Scientist: A helical methionine lies amid greasy and acidic neighbours at this site on our target, an ABM domain-containing protein from unclassified Lentisphaerota. The binder is a nanobody, numbered sequentially along its chain.

Target: MSDKDMITLVVPIRSRSDKKDAVRKRLVELAGQTVKEEGNICYNVHEEVAAPGDFIIYEKWKNQSALDFHMEQEYLKSFLSDGTELLREEIKGIFCKSLN

Starting binder: QVQLQESGGGLVQAGGSLRLSCAASGHDIIGYAMGWFRQAPGKEREFVGAIRMGGSSTSYADSVKDRFTISRDNAKNTVYLEMNNLKPEDTAVYYCAAASGYSINIKDPSAVAYWGQGTQVTVSS

Predicted complex (target, then binder):
């Protein structure tokens, strides 16, 4: 198994100011489902200490097919469909190379 | 701010092939879903196909399936549309599109965050 196929993503999530508690709850629920996916290596949700309601998800996937499978899951699509109501900006995944 | 610039359009006979390119600047496209739309005169802009963030999964409109291929080269910050067995009904202005890699409906033009300027493809009978 080559580590070169592994995908590392850093995903900022920016809640609307009046929706931060709802987003926090939804992200914890989303992570609980995501870690059950065979292709998920990790899915760790963080909240910025200096900016409550701003979150960062650290994700690792075995390969592109694993990430593609995740993007088709109904629990993720459900969260994303509420994005206009919950978030102040669209989600963007930042693809990273792991340096250690 | 992502800026998208299409190239490769032109006049081709029916049955022919063209390859469109879409060069992006301003940000890397690897985290975006990238797609192609087209618009014939007097028609609504319609979905042609898209490729997911990172780069392998594609979807296509039924009218172009098996004739068109979308690919991306993240190192060159470029997405391609290879069009084979072209038909007169493929005549349109072709637009490159970028949406969040987390967009649930790239097929809907309203989900597109950035549009290219468009390139004309004309297929003669």
């Amino acid at each position: 198994m080559s580590d070169k196929d592994m995908i590392t993503l850093v995903v900022p999530i920016r809640s609307r100011s009046d929706k931060k508690d709802a987003v926090r709850k939804r992200l914890v629920e989303l992570a609980g489902q995501t870690v059950k996916e065979e292709g998920n290596i990790c899915y760790n949700v963080h909240e910025e200490v200096a900016a409550p309601g701003d979150f960062i998800i650290y994700e690792k996937w075995k390969n592109q097919s694993a990430l593609d499978f995740h993007m088709e899951q109904e629990y993720l699509k459900s969260f994303l469909s509420d994005g206009t109501e919950l978030l102040r900006e669209e989600i963007k995944g930042i693809f990273c190379k792991s340096l250690n | 701010q992502v800026q998208l610039q299409e190239s490769g359009g032109g006049l081709v006979q029916a049955g022919g092939s063209l390859r469109l390119s879409c060069a992006a600047s301003g940000h890397d496209i690897i985290g975006y879903a990238m797609g192609w739309f087209r618009q014939a005169p007097g028609k609504e802009r319609e979905f042609v196909g898209a490729i997911r963030m990172g780069g392998s999964s594609t979807s296509y409109a039924d009218s172009v399936k098996d004739r068109f291929t979308i690919s991306r080269d993240n190192a060159k910050n470029t997405v391609y549309l290879e069009m084979n067995n072209l038909k007169p009904e493929d005549t349109a202005v072709y637009y490159c599109a970028a949406a969040s890699g987390y967009s649930i409906n790239i097929k809907d033009p309203s989900a597109v965050a950035y549009w290219g300027q468009g390139t004309q493809v004309t297929v003669s009978s």

Colleague: The structures and effects here all come from prediction, so real binding may differ. The binder's CDR2 loop faces the target's helical D68, M71 and E72, while CDR3 reaches L80 and the loop at I91. Each trial is compared with the reference, the best design so far.

Scientist: The first trial is G101->M in CDR3, where glycine only grazes the target's M71. Would that be expected to raise or lower binding?

Colleague: Raise it, most likely, so this becomes the reference. The methionine meets the target's L67, M71 and F95, probably covering greasy surface that glycine leaves bare. The binder's M53 gives up M71 and F95, while the backbone of residues 53 to 55 gains hydrogen bonds to the target's D68.

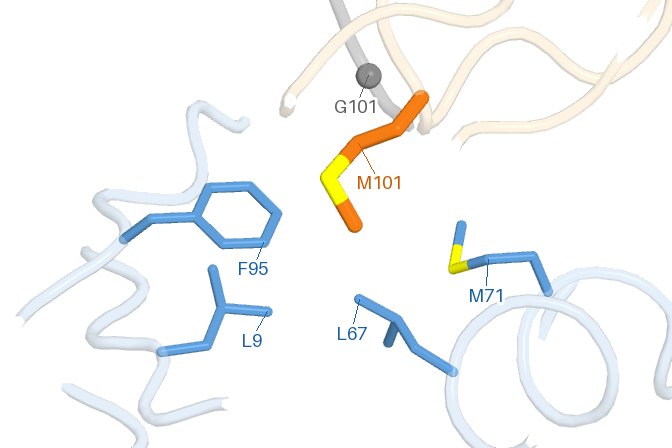
G101->M near L67, M71 and F95, with the old side chain gray, the new orange and target residues blue. The close-ups each come from a single predicted structure, whose polar contacts are dashed; only those that persist from model to model count as bonds in the text.

Scientist: The binder's S56 hydrogen-bonds to D68, and its Y102 lies against the target's M71, L80, I91, K92 and G93. Do S56->D and Y102->G weaken the interaction?

Colleague: Yes, severely, in the prediction, and no reliable binding position emerges. Glycine removes a central ring and aspartate puts negative charge near D68; either could be responsible.

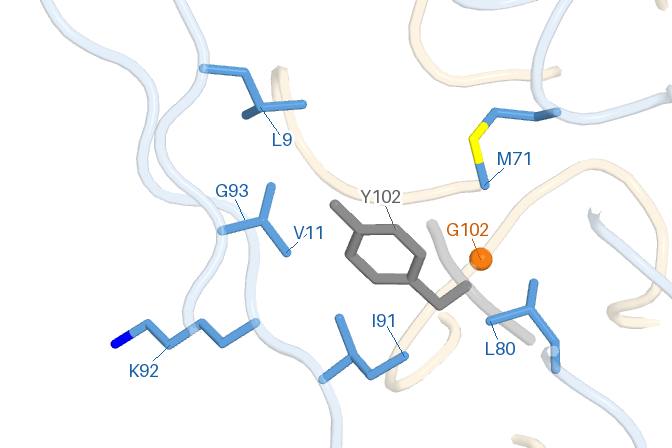
Y102->G laid onto the reference pose, near the target's M71, L80 and I91.

Scientist: At those same positions, is S56->T with Y102->I better, worse or the same?

Colleague: Predicted to be far worse, again with an uncertain placement. Threonine keeps a hydroxyl and isoleucine is greasy, but both branch close to the backbone and may fit poorly.

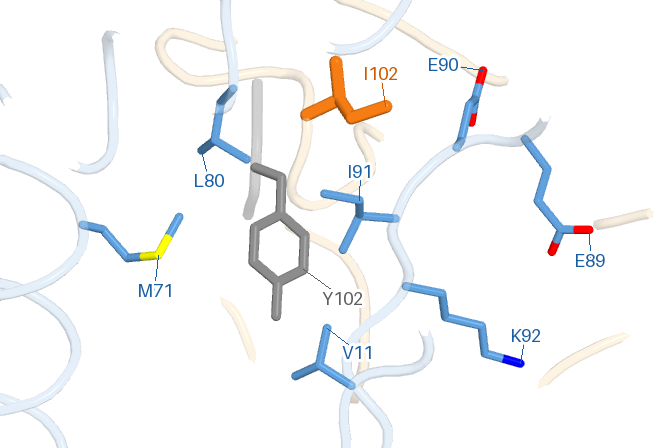
Y102->I near the target's V11, M71, L80 and I91.

Scientist: What's the likely effect of A33->R, M53->V and S103->T? Only M53 makes steady contact, with the target's L67 and, through its backbone, D68.

Colleague: Likely a gain in binding, and all three carry forward. V53 keeps L67, while the binder's S56 and S57 settle against the target's S65 and D68. R33 and T103 make no lasting contact, so the source of the gain is unclear.

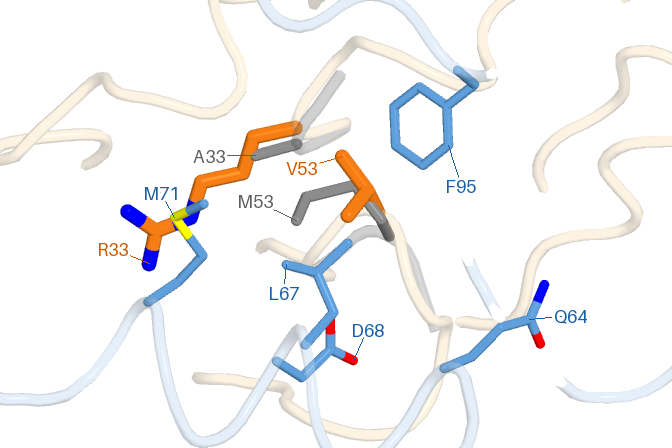
M53->V and A33->R, with the target's Q64, L67 and D68.

Scientist: The binder's G55 backbone bonds to D68, and its S100 brushes the target's I91. Do G55->A and S100->L improve binding?

Colleague: No, predicted binding is much worse, and the complex cannot be placed with confidence. Alanine may strain the CDR2 turn, or leucine may crowd the target's loop.

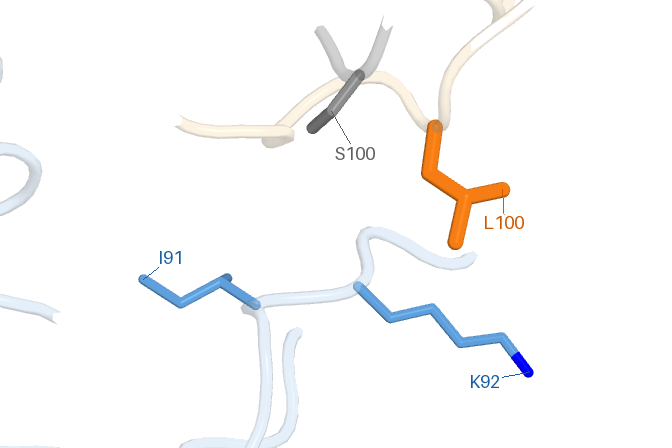
S100->L beside the target's I91 and K92.

Scientist: The binder's G54 also bonds to D68 through its backbone. Which binds more strongly, G54->I or the reference?

Colleague: The reference, by a wide predicted margin. Isoleucine reaches the target's I7, Q64, L67 and F95, but the backbone bond disappears, as do the V53 contact with L67 and the S56 contacts with S65. The added bulk probably pushes CDR2 out of place.

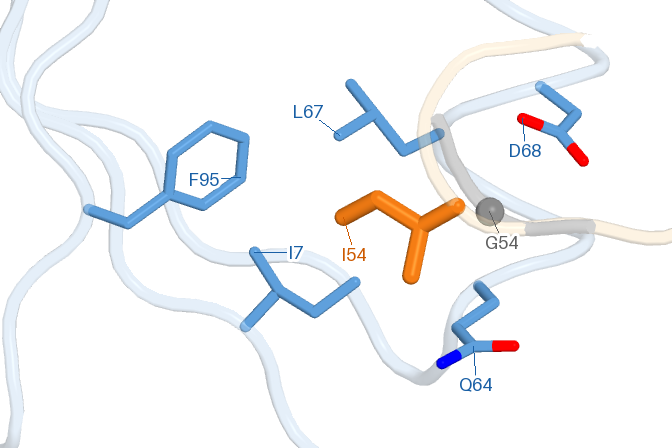
G54->I among the target's I7, Q64, L67, D68 and F95.

Scientist: The binder's G55 bonds to D68, S56 to S65 and D68, and Y102 sits between M71, L80 and the I91 loop. Would G55->A, S56->N and Y102->F be expected to raise or lower binding?

Colleague: Lower it sharply, most likely, with no dependable pose. Two replacements alter the turn over D68 and the third removes a hydroxyl; their effects cannot be separated.

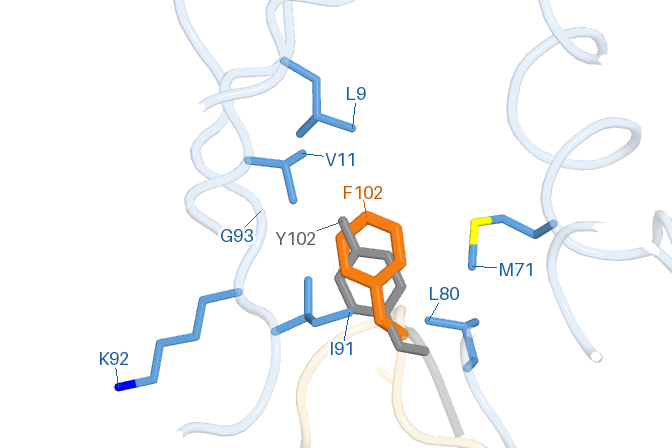
Y102->F near the target's M71, L80 and I91.

Scientist: In CDR1, I30 rests on the target's F95. Does I30->S weaken the interaction when paired with G54->N, at the glycine bonded to D68?

Colleague: Yes, the modelled interaction is far weaker and its geometry uncertain. Serine gives up greasy surface, and asparagine may crowd a position that seems to need glycine.

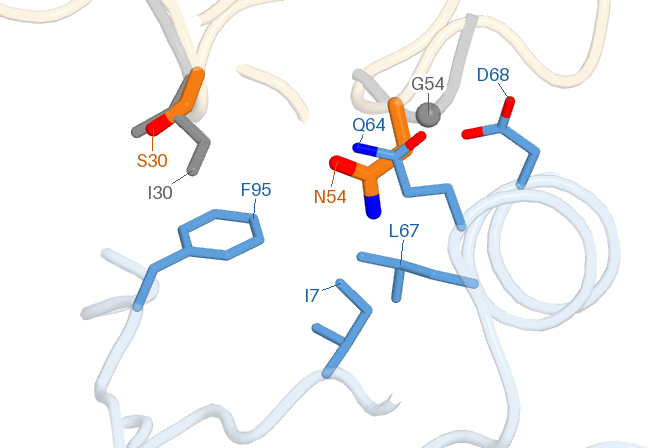
G54->N and I30->S laid onto the reference pose, near the target's D68 and F95.

Scientist: Take G55->S, at the other glycine bonded to D68, with Y102->F, at the ring between M71 and L80. Better, worse or the same?

Colleague: Far worse, by prediction. F102 keeps the tyrosine's partners and adds the target's V11, but S55 only skims D68. The binder's R52 loses packing with D68 and E72, and V53 leaves L67. That suggests trouble in CDR2, though the missing hydroxyl may also matter.

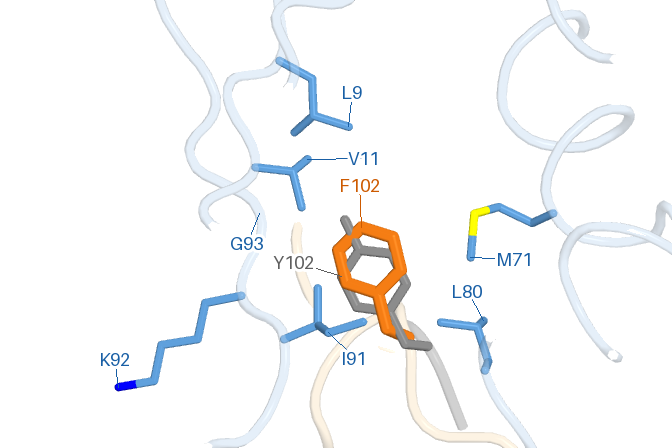
Y102->F with the target's V11, M71, L80 and I91.

Scientist: The binder's V53 touches L67, and S57 hydrogen-bonds to the target's D68 and E72. What's the likely effect of V53->H and S57->Y?

Colleague: Likely a gain, and this is the new reference. H53 meets the target's Q64, Y57 lies across D68, F69 and E72, and M101 reaches L9. The ring's broad cover of the helix may outweigh the hydrogen bonds lost from residues 55 to 57, although neither replacement appears alone.

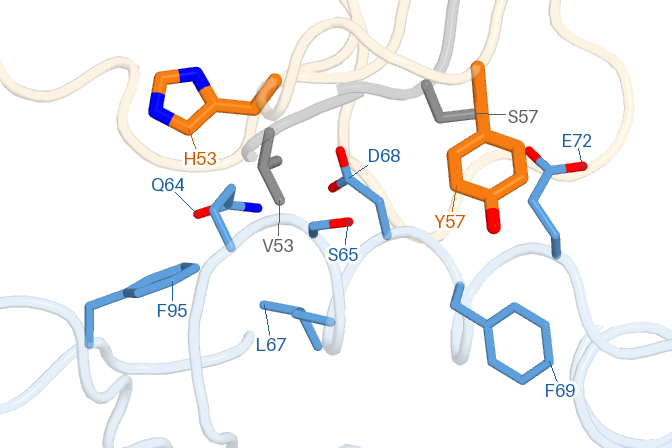
S57->Y and V53->H along the target's Q64, D68, F69 and E72.

Scientist: In CDR3, I104 leans on the target's L80 and S81. Does I104->R improve binding?

Colleague: No, it is predicted to make binding much worse, leaving no trustworthy pose. A long, charged side chain probably suits L80 poorly, and the target's nearby K77 may repel it.

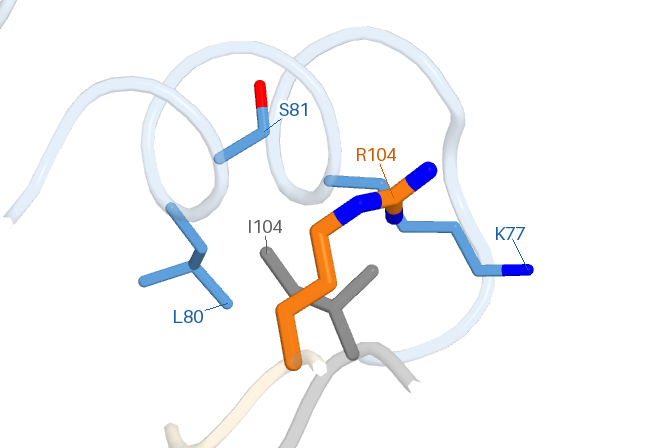
I104->R beside the target's K77, L80 and S81.

Scientist: The binder's H53 touches Q64, Y57 covers D68, F69 and E72, and T103 has no steady partner. How does H53->L, Y57->S and T103->G compare with the reference?

Colleague: The reference is expected to bind far more strongly. L53 makes only glancing contacts, S57 holds nothing steadily, and R52 slips off the target's M71. Losing the ring is a plausible cause, though glycine could also loosen CDR3.

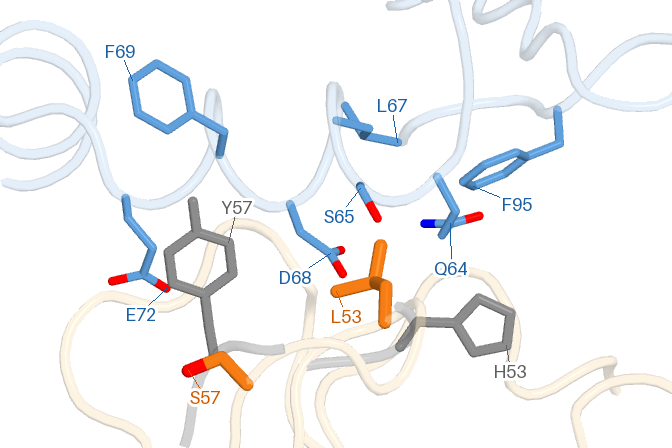
Y57->S and H53->L near the target's Q64, D68, F69 and E72.

Scientist: The binder's Y102 and I104 share the target's L80. Would Y102->N with I104->V be expected to raise or lower binding?

Colleague: Lower it greatly, most likely, and the placement becomes unreliable. Both side chains shrink and one turns polar, which probably leaves the greasy patch poorly covered.

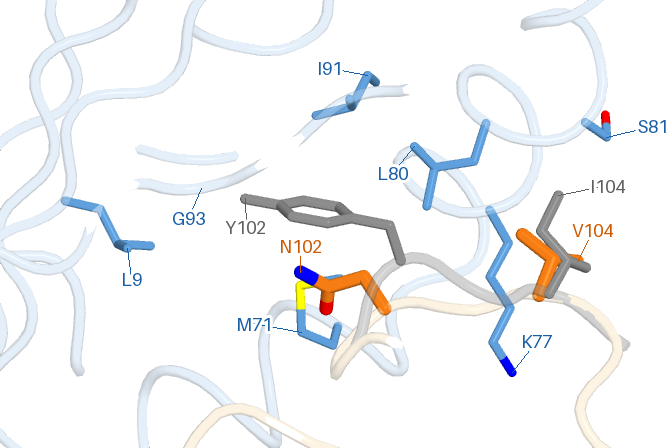
Y102->N and I104->V laid onto the reference pose, near the target's M71, L80 and I91.

Scientist: Does H53->Y, at the residue touching the target's Q64, weaken the interaction?

Colleague: No, the predicted interaction is essentially unaffected, so the reference keeps histidine. Tyrosine also rests on Q64, suggesting either ring serves. The binder's G55 and S56 regain hydrogen bonds, while M101 loses L9.

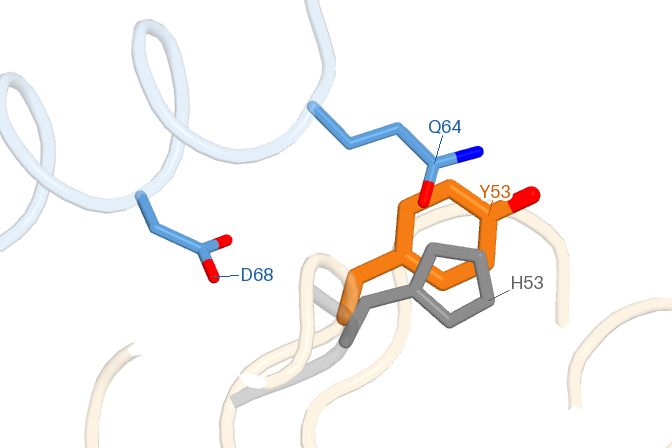
H53->Y beside the target's Q64 and D68.

Scientist: What about H53->N beside Q64, with Y57->D at the ring over D68, F69 and E72? Better, worse or the same?

Colleague: Much worse, in the model. N53 still touches Q64, but D57 brings negative charge close to the target's E72 and no longer covers D68 or F69. The binder's I30 also leaves F95. Repulsion and lost packing are the likely reasons.

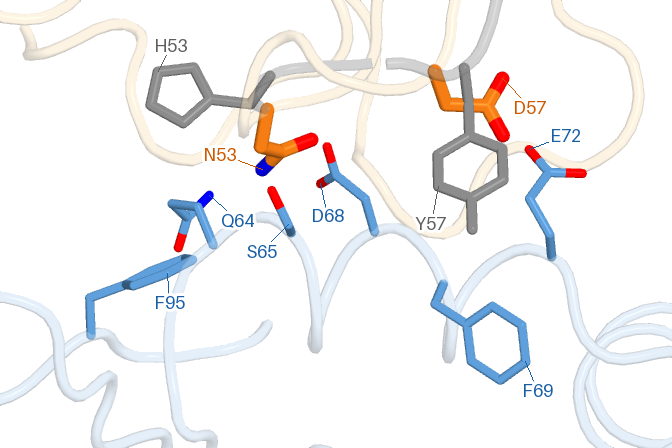
Y57->D and H53->N near the target's Q64, D68, F69 and E72.

Scientist: The binder's G31 grazes F95, M101 contacts L9, L67 and F95, and I104 meets L80 and S81. What's the likely effect of G31->T, M101->T and I104->F?

Colleague: Likely a large loss, without a settled pose. Threonine lacks methionine's reach and phenylalanine may be too bulky at 104, but no single replacement can be blamed.

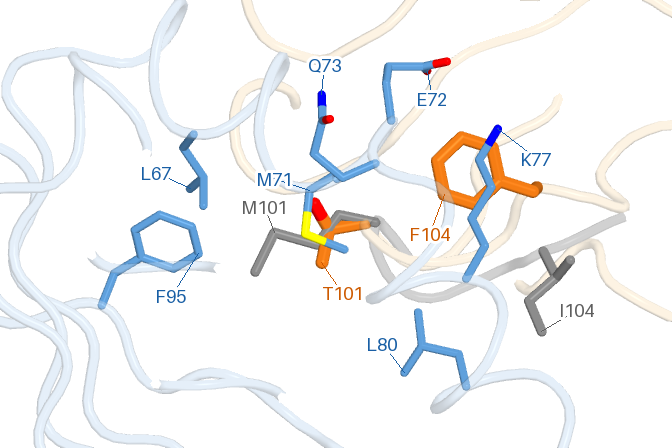
M101->T and I104->F laid onto the reference pose, near the target's L67, L80 and F95.

Scientist: Now G31->R beside F95, Y57->F over the acidic helix, and Y102->F between M71 and L80. Do they improve binding?

Colleague: No, predicted binding is worse. R31 meets the target's F95 while I30 loses it, and M101 loses L9. F57 keeps the same partners, and F102 trades L80 for V11. Arginine may displace I30, or the hydroxyls may matter.

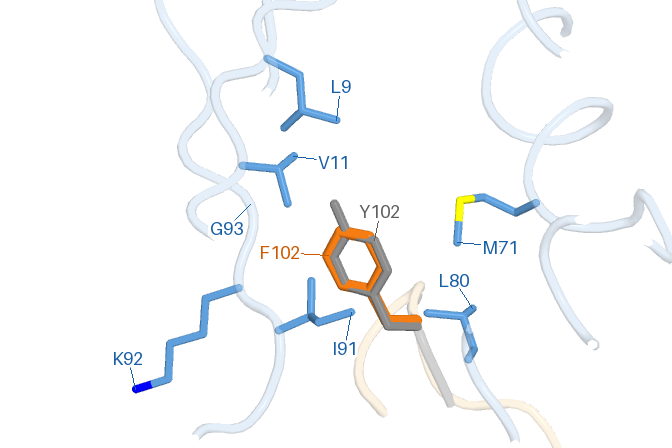
Y102->F among the target's V11, M71, L80 and I91.

Scientist: Take Y102->R alone, replacing the ring against M71, L80 and the I91 loop. Which binds more strongly, variant or reference?

Colleague: The reference, and the computed gap is large; the variant finds no convincing position. This mostly hydrophobic hollow probably needs a ring and accepts charge poorly.

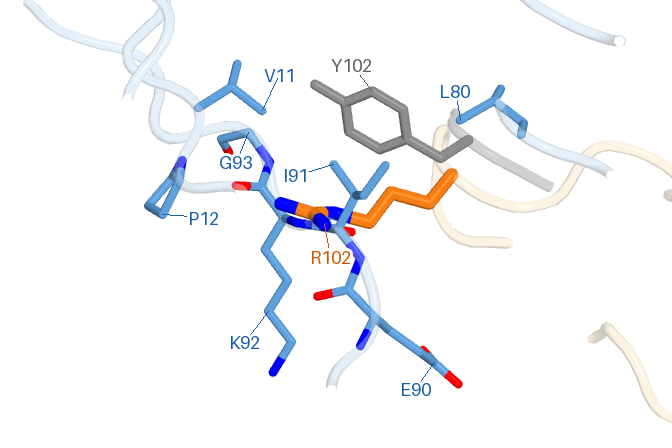
Y102->R laid onto the reference pose, near the target's V11, L80 and I91.

Scientist: The binder's R52 forms a salt bridge with E72, lies against D68 and M71, and bonds to the M71 backbone. Y57 covers D68, F69 and E72. Would R52->K with Y57->V be expected to raise or lower binding?

Colleague: Lower it considerably, most likely. Lysine keeps only the salt bridge, valine hardly reaches D68, and G54 loses its backbone bond. Charge alone seems insufficient without the broad, flat surfaces of arginine and tyrosine.

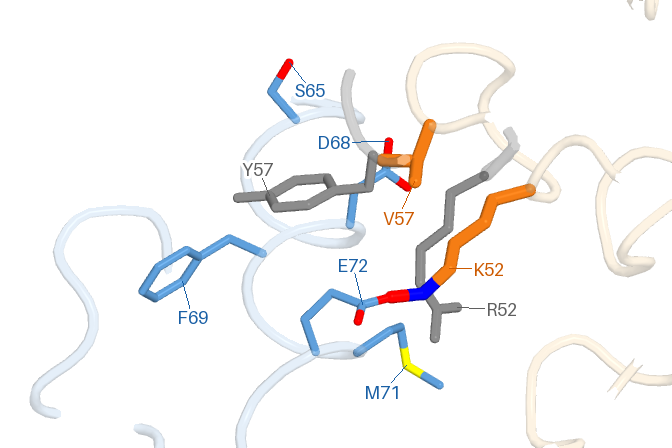
R52->K and Y57->V beside the target's D68, F69, M71 and E72.

Scientist: Which design comes out best overall?

Colleague: The one from trial 10, carrying A33->R, M53->H, S57->Y, G101->M and S103->T. It is predicted to bind far better than the start, with a confidently modelled interface.

Final binder: QVQLQESGGGLVQAGGSLRLSCAASGHDIIGYRMGWFRQAPGKEREFVGAIRHGGSYTSYADSVKDRFTISRDNAKNTVYLEMNNLKPEDTAVYYCAAASMYTINIKDPSAVAYWGQGTQVTVSS

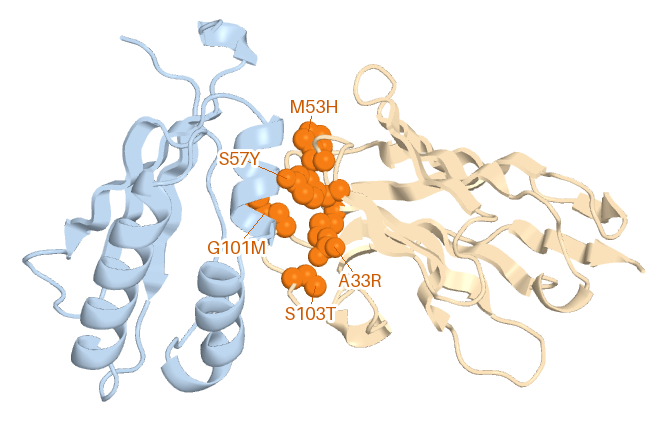
The whole final complex, with the target pale blue, the binder pale orange and side chains that differ from the start as orange spheres.

Scientist: So what does this target want from a binder?

Colleague: The predictions favor hydrophobic cover from CDR3: methionine at 101 against the target's L9, L67 and F95, tyrosine at 102 between M71, L80 and the I91 loop, and isoleucine at 104 against L80. The binder's I30 adds cover on F95. Along the acidic helix, they favor arginine at 52 for E72, tyrosine at 57, histidine or tyrosine at 53, and glycine at 54 so the backbone can reach D68.

They disfavor bulk at 54 and arginine at 102 or 104. With less certainty, since these replacements come in combinations, they also favor keeping G55 and avoiding small or acidic residues at 57.